Nanobody variants against CdiI

An exposed phenylalanine sat on a strand of the target, CdiI from Gammaproteobacteria, with acidic loops and a helix bearing a tryptophan and an arginine completing the site. The binder was a 119-residue nanobody, numbered here sequentially rather than by an antibody scheme. All structures and binding effects below were predicted by computation, and none is an experimental finding.

Target sequence: MADFEYYIKVGMALRCNSEGLWYLSMGDQVFFLQEEESFWRVLVLLEKPYEEVREKLEGGFCYLNVVLAGLDSESDYWIGLALSWIEQGGVEVSDVLLARLEGVVEGRSASQKNRHKAFSVLRKTGG

Starting nanobody: QLQLVESGGGLVQPGGSLRLSCEASGFTYYRNSDYWYRQAPGKQRELVAFISSSGTTYYADSVKGRFTISRDNAKNTVYLQMNSLRPEDTAIYYCAKEVYPRHFPPTYWGKGTPVTVSS

Predicted complex (target, then binder):
Amino acid sequence: MADFEYYIKVGMALRCNSEGLWYLSMGDQVFFLQEEESFWRVLVLLEKPYEEVREKLEGGFCYLNVVLAGLDSESDYWIGLALSWIEQGGVEVSDVLLARLEGVVEGRSASQKNRHKAFSVLRKTGG
Amino acid sequence: QLQLVESGGGLVQPGGSLRLSCEASGFTYYRNSDYWYRQAPGKQRELVAFISSSGTTYYADSVKGRFTISRDNAKNTVYLQMNSLRPEDTAIYYCAKEVYPRHFPPTYWGKGTPVTVSS
Repeated sequence: MADFEYYIKVGMALRCNSEGLWYLSMGDQVFFLQEEESFWRVLVLLEKPYEEVREKLEGGFCYLNVVLAGLDSESDYWIGLALSWIEQGGVEVSDVLLARLEGVVEGRSASQKNRHKAFSVLRKTGG
Repeated sequence: QLQLVESGGGLVQPGGSLRLSCEASGFTYYRNSDYWYRQAPGKQRELVAFISSSGTTYYADSVKGRFTISRDNAKNTVYLQMNSLRPEDTAIYYCAKEVYPRHFPPTYWGKGTPVTVSS
């Protein structure tokens, strides 16, 4: 089943099979990371520096979907951590990312600090 | 509340075929992915097949080429077509559905349907 595995914590392993399908194993349950929403199960990755995660998972993993899940979380904690990965150069700027950052700026879930961070990213890209 | 009911299990001879169904009730308009698991006596439960909301599939090596997962959204039903059955396919088969609202996608499980492959 898995050609690659990385233990996020005890009982929670992130794996990739020979066909390039990423999935999360939790005991005898498997959760394929085929939907943007599925990355909510791996939000905990945001609690580590991007570089640390990138070194372990390398180039085939969709880091963008972790960031998007964080920005969509309606939690200032996860939004702030997602913004930190963006500031570390963790994902390339794309239309989908910019739209989600605009949502953070205009929404009501983020602190003023994190709304300012999101706005700063938008200004750098637009301007 | 979303409930899943499996059907189509039973006794079959080696080389035979069965089609399992997993019908969802109380279903909402959310996107979803579907899984089939099985658990043989004395063994750990194992993933058999997966189908994503967009139709991407996965099969365990032990069933590739013999089993096919499919979905009929109009009937809210997921199928597992099992061909060329072997005694080692004997197990209780469970469907599971992961539903994607906005946050923390919940997973729902059926109660299982027994399959026995024996001469």

Each trial applied one or more swaps to the parent, meaning the best design up to that point, and was judged against it.

Trial 1 made the CDR3 swap E98F, where the glutamate had formed a salt bridge with target R41. The predicted change in binding was a large decrease. The phenylalanine lay against target F31, while binder R31 lost its bridge to target E35 and binder F104 left target W40. A new hydrophobic contact apparently could not repay the lost charge pairing.

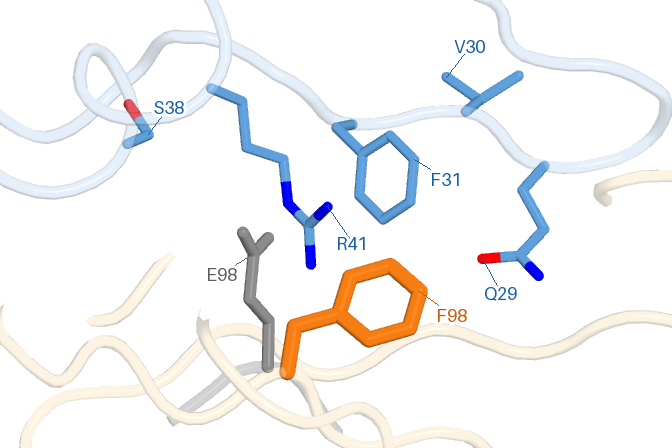
E98F beside target F31, S38 and R41, with the old side chain gray, the new one orange and target residues blue. The close-ups each come from a single predicted structure, whose polar contacts are dashed; the text counts only contacts that most of the models share.

Trial 2 tried S52Y in CDR2, where the serine had rested against target Q34. Modelled binding was sharply reduced. The variant had no reliable placement on the target, so there were no contacts to read, but a tyrosine may have been too large for the space.

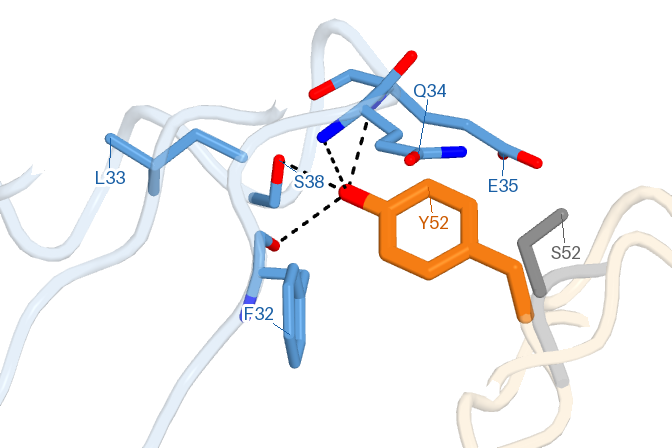
S52Y near target F32, Q34 and E35.

Trial 3 combined Y35H, S52R and R102Y. In CDR1, Y35 had packed against target F32 and hydrogen-bonded to its backbone; S52 had met target Q34, and R102 in CDR3 had grazed target W40. When these swaps entered the parent, predicted binding was greatly weakened. No dependable complex emerged. Either of the first two swaps could have disturbed a close fit, though neither was isolated.

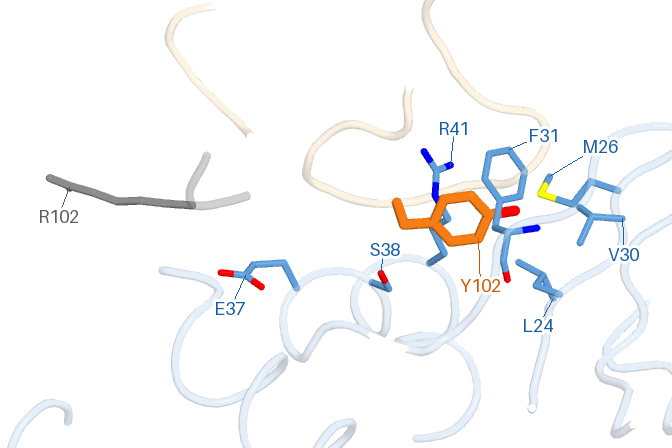
R102Y, laid onto the parent's pose, with target F31, E37 and R41.

Trial 4 brought together R31M, Y35L and F50D. R31 in CDR1 had formed salt bridges with target E35 and E37, Y35 had held target F32, and F50 in CDR2 had covered target F32 and Q34. Afterward the nanobody was expected to bind far more loosely, and its position was uncertain. Charge pairing, a hydrogen bond and aromatic packing had been removed at once, and any of them could have mattered.

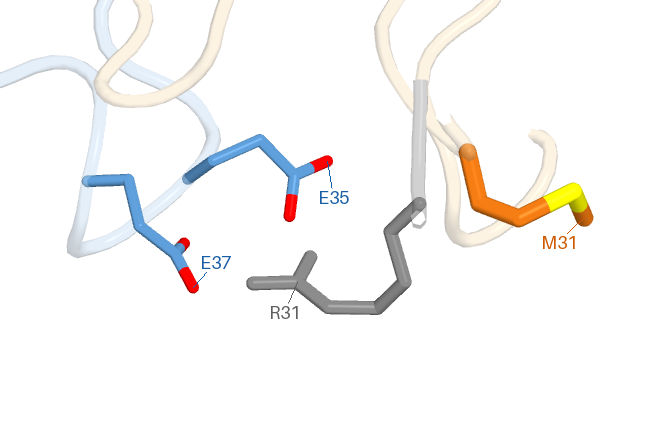
R31M, superimposed on the parent's pose, with target E35 and E37.

Trial 5 was F104R in CDR3, replacing a ring that had leaned on target W40. The computed effect on binding was an increase, and this variant became the parent. The arginine still lay against W40, although binder H103 left that tryptophan and binder K64 lost its salt bridge to target E19. Arginine can interact favorably with an aromatic face, and its charge may also have suited the acidic surroundings.

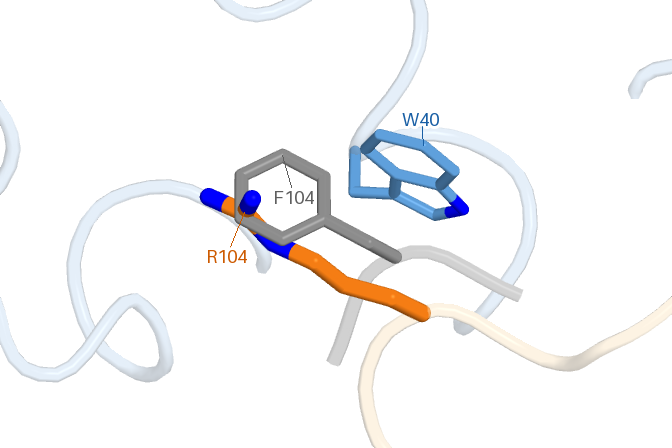
F104R beside target W40.

Trial 6 introduced H103K in CDR3, where the histidine now sat against target D72 and E74. Binding appeared unchanged in the prediction, and the parent was kept. The lysine formed a salt bridge with E74. Exposed charge pairs compete with water, so this one may only have offset the packing it replaced.

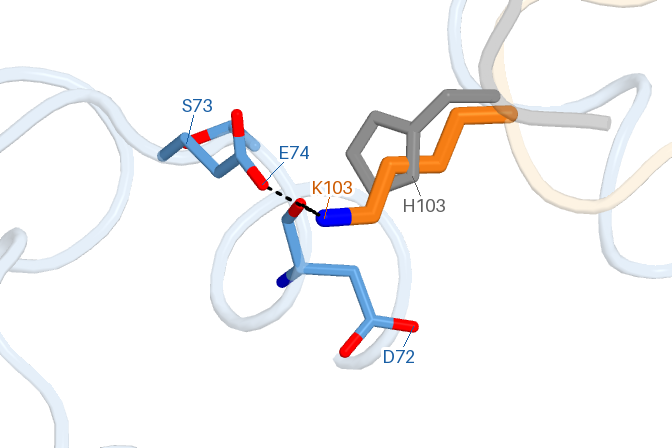
H103K with target D72, S73 and E74.

Trial 7 changed a stretch of CDR3 with R102K, H103T and R104S. R102 had only brushed target E37, H103 had contacted target D72 and E74, and R104 had lain on target W40. With these in the parent, modelled binding was much weaker, and no trustworthy pose remained. Shortening the side chain over W40 was a plausible cause, but could not be separated from the other swaps.

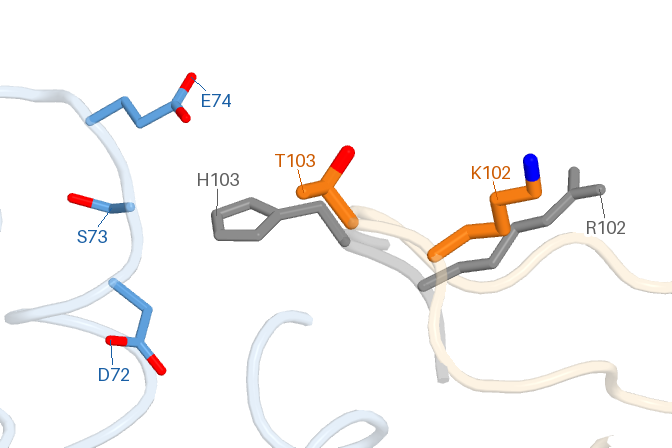
H103T and R102K, laid onto the parent's pose, near target D72, S73 and E74.

Trial 8 made Y35F, removing just the hydroxyl from the tyrosine that had packed against target F32 and bonded to its backbone. The resulting nanobody was predicted to bind far more loosely and could not be placed with confidence. Because the ring was retained, the result pointed to the hydrogen bond as an anchor. A backbone polar group covered by a binder is costly to leave without a partner.

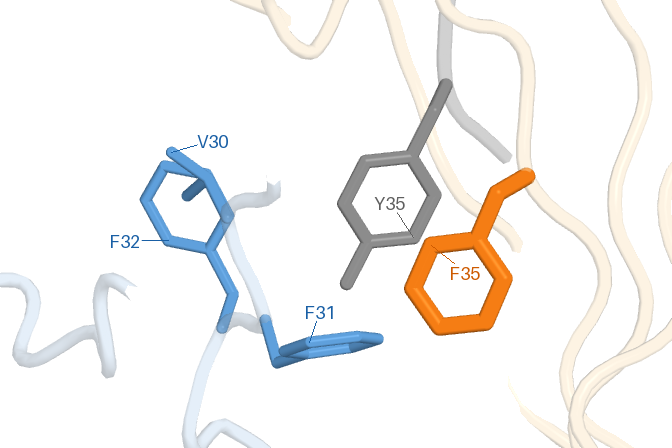
Y35F against target V30, F31 and F32.

Trial 9 tested P105A in CDR3, where the proline had nestled against target E37 and W40. Computed binding showed a large decrease, with no settled arrangement of the complex. Proline restricts the backbone as well as offering a packing surface, so alanine may have loosened the loop that faced the target helix.

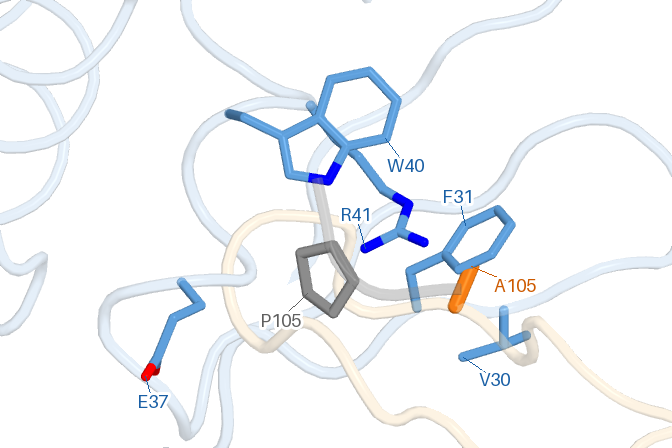
P105A, overlaid on the parent's pose, with target E37, W40 and R41.

Trial 10 combined Y58F in CDR2 with P106L and T107D in CDR3. Y58 had touched target F32, P106 had made no lasting contact, and T107 had skimmed target F31 and R41. Predicted binding improved, and all three swaps passed into the parent. F58 packed against target L21 and F32, D107 formed a salt bridge with target R41, and L106 still had no steady partner. Binder P105 also traded target E37 for R41. Either the hydrophobic packing or the charge pair could have helped, but no swap could be credited alone.

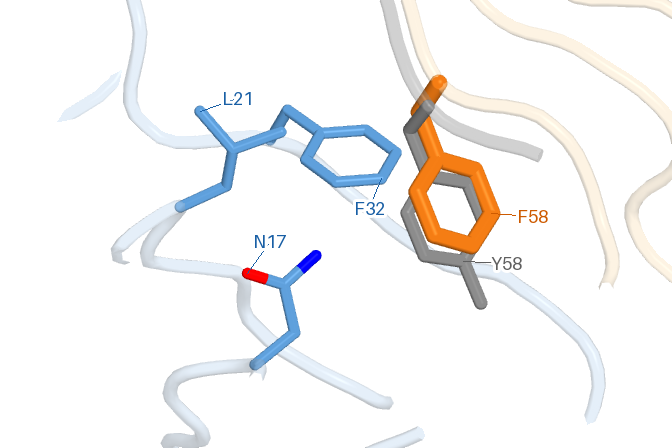
Y58F among target N17, L21 and F32.

Trial 11 applied F58W, R104V and D107V. F58 had covered target L21 and F32, R104 had rested on target W40, and D107 had paired with target R41. Their introduction left modelled binding essentially unchanged, so the parent stayed. W58 kept the old contacts and reached target M1, V104 still met W40, and V107 lost hold of R41. Gains and losses may have cancelled, or the bridge from position 107 may have been worth little.

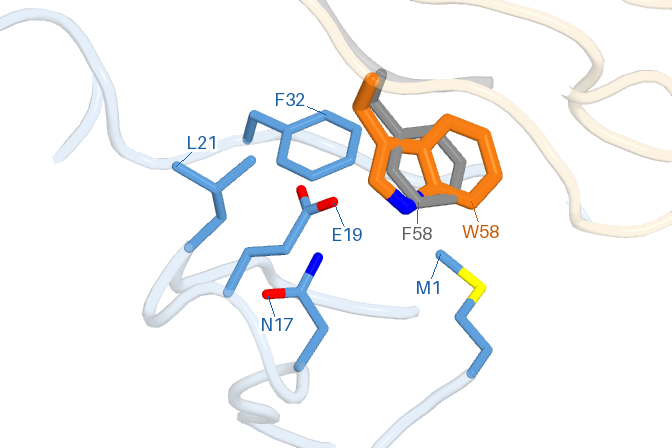
F58W with target M1, L21 and F32.

Trial 12 repeated H103K in the current parent, whose histidine lay at the fringe of target E37, W40 and D72. The nanobody was expected to bind about as before, and the swap was not kept. This time the lysine formed a salt bridge with D72 but also approached target R100, whose like charge may have offset the benefit.

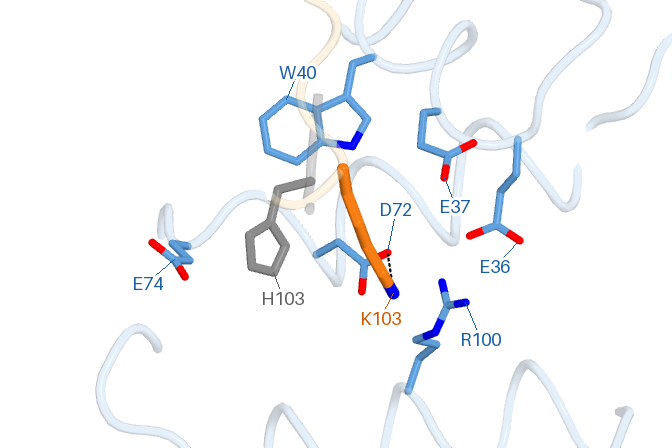
H103K near target E37, D72 and R100.

Trial 13 made R31Y, S54Y and P101I. R31 had bridged to target E35 and E37, S54 in CDR2 had scarcely reached E35, and P101 in CDR3 had no regular contact. The predicted result was a large drop in binding, without a credible pose. Losing the positive charge beside the glutamates was one possible reason, alongside added bulk or an altered CDR3 shape.

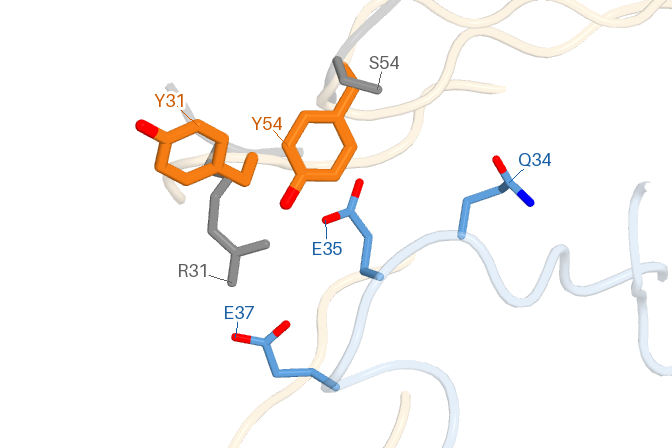
R31Y and S54Y, laid onto the parent's pose, with target Q34, E35 and E37.

Trial 14 joined R31K, H103K and D107T. R31 had paired with target E35 and E37, H103 had lightly touched target E37, W40 and D72, and D107 had bridged to target R41. Computed binding improved, and the variant became the parent. K31 packed along both glutamates and kept the bridge to E37. K103 contacted E37 and bridged to D72, still close to target R100, while the restored T107 hydrogen-bonded to R41. Binder Y100 also gained contact with target S38. Since H103K alone had been neutral in the same parent, the gain probably needed at least one of the other swaps.

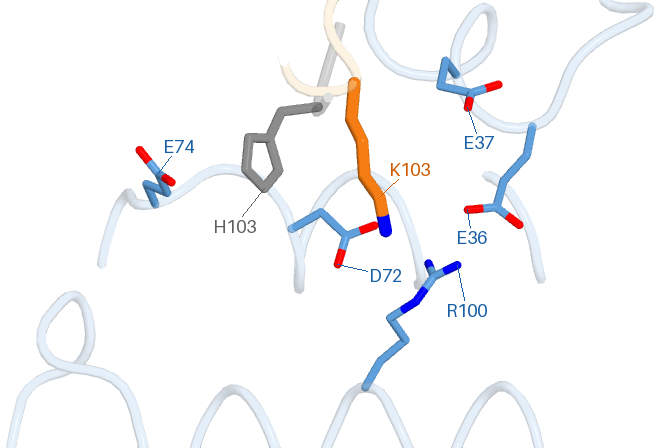
H103K with target E37, D72, E74 and R100.

Trial 15 combined Y35L, Y100L and R104H. Y35 had packed against target F31 and F32 while keeping its backbone bond, Y100 in CDR3 had spanned target E35, E37 and S38, and R104 had lain on target W40 and bonded to the backbone of target S73. Placing these in the parent greatly weakened predicted binding. L35 merely grazed target V30, L100 retained only E35, and H104 kept W40 without the S73 bond. Each shorter side chain reached less of the site, and the loss at position 35 was consistent with the Y35F result.

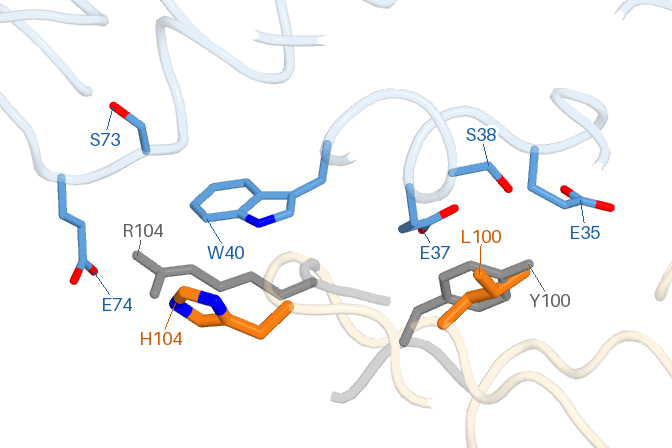
Y100L and R104H with target E35, E37, W40 and S73.

Trial 16 returned to S52Y, with the serine still resting on target Q34. The nanobody was predicted to bind more loosely, and the parent stood. The tyrosine contacted target Q34 and E35 and hydrogen-bonded to E35, but the backbone of binder S53 lost its own bond to that glutamate. Binder K31 and Y35 also lost packing against target E37 and F31, respectively. The larger ring seemed to make its contacts at its neighbors' expense.

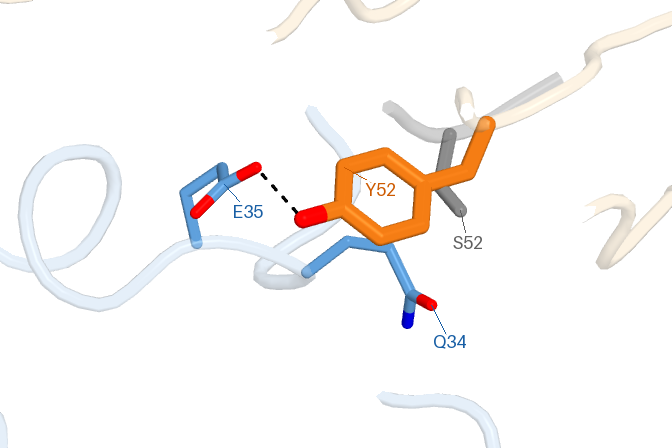
S52Y beside target Q34 and E35.

Trial 17 made Y100T, K103F and P105I. Y100 had covered target E35, E37 and S38, K103 had touched target E37 and bridged to D72, and P105 had sat against target W40 and R41. Modelled binding fell steeply. T100 kept only E37, F103 lay against target W40, D72 and E74 with no salt bridge, and I105 met target S38, W40 and R41. Binder K31 lost its packing on the glutamates. Added hydrophobic bulk apparently did not make up for these losses, though the swaps could not be judged separately.

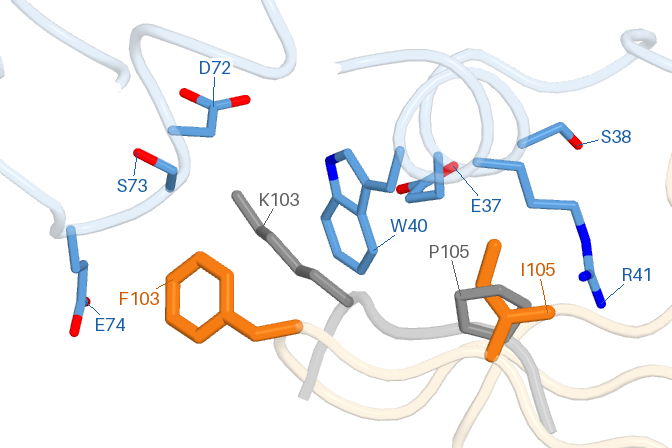
K103F and P105I, with the parent laid onto the new pose, near target W40, R41 and D72.

The best design was the one from trial 14, which differed from the start by R31K, Y58F, H103K, F104R and P106L. It was predicted to bind far better than the starting nanobody, with a confidently modelled interface.

Final nanobody: QLQLVESGGGLVQPGGSLRLSCEASGFTYYKNSDYWYRQAPGKQRELVAFISSSGTTFYADSVKGRFTISRDNAKNTVYLQMNSLRPEDTAIYYCAKEVYPRKRPLTYWGKGTPVTVSS

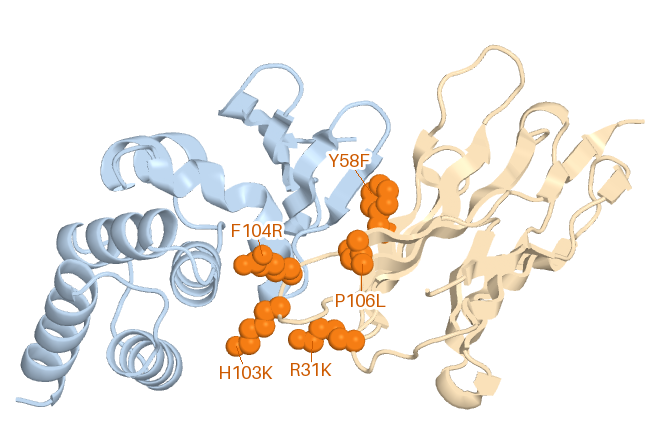
The whole final complex, with the target pale blue, the binder pale orange and side chains that differ from the start as orange spheres.

The predictions favored a binder that covered target F32 with hydrophobic side chains, here L47, F50 and F58, while Y35 and Y37 hydrogen-bonded to the backbone of target F32 and V30. The hydroxyl of binder Y35 was the most sharply defined requirement. Framework residues Q44, R45 and W109 met target D28 and Q29 but were never varied. Beside target Q34, E35 and E37, the preferred designs had a small serine at 52, a positive residue at 31 and tyrosine at 100, although the last two were changed only in combinations.

In CDR3, the predictions favored glutamate at 98 for target R41, proline at 105 against the helix, and arginine over phenylalanine at 104 for target W40, with valine tolerated there in one combination. Position 103 accepted histidine or lysine, and 107 did not need a salt bridge. The changes to avoid were removing the Y35 hydroxyl, putting a hydrophobic ring in place of E98, crowding position 52 and giving up P105. An added contact was no guarantee of better predicted binding, especially where it displaced an existing one.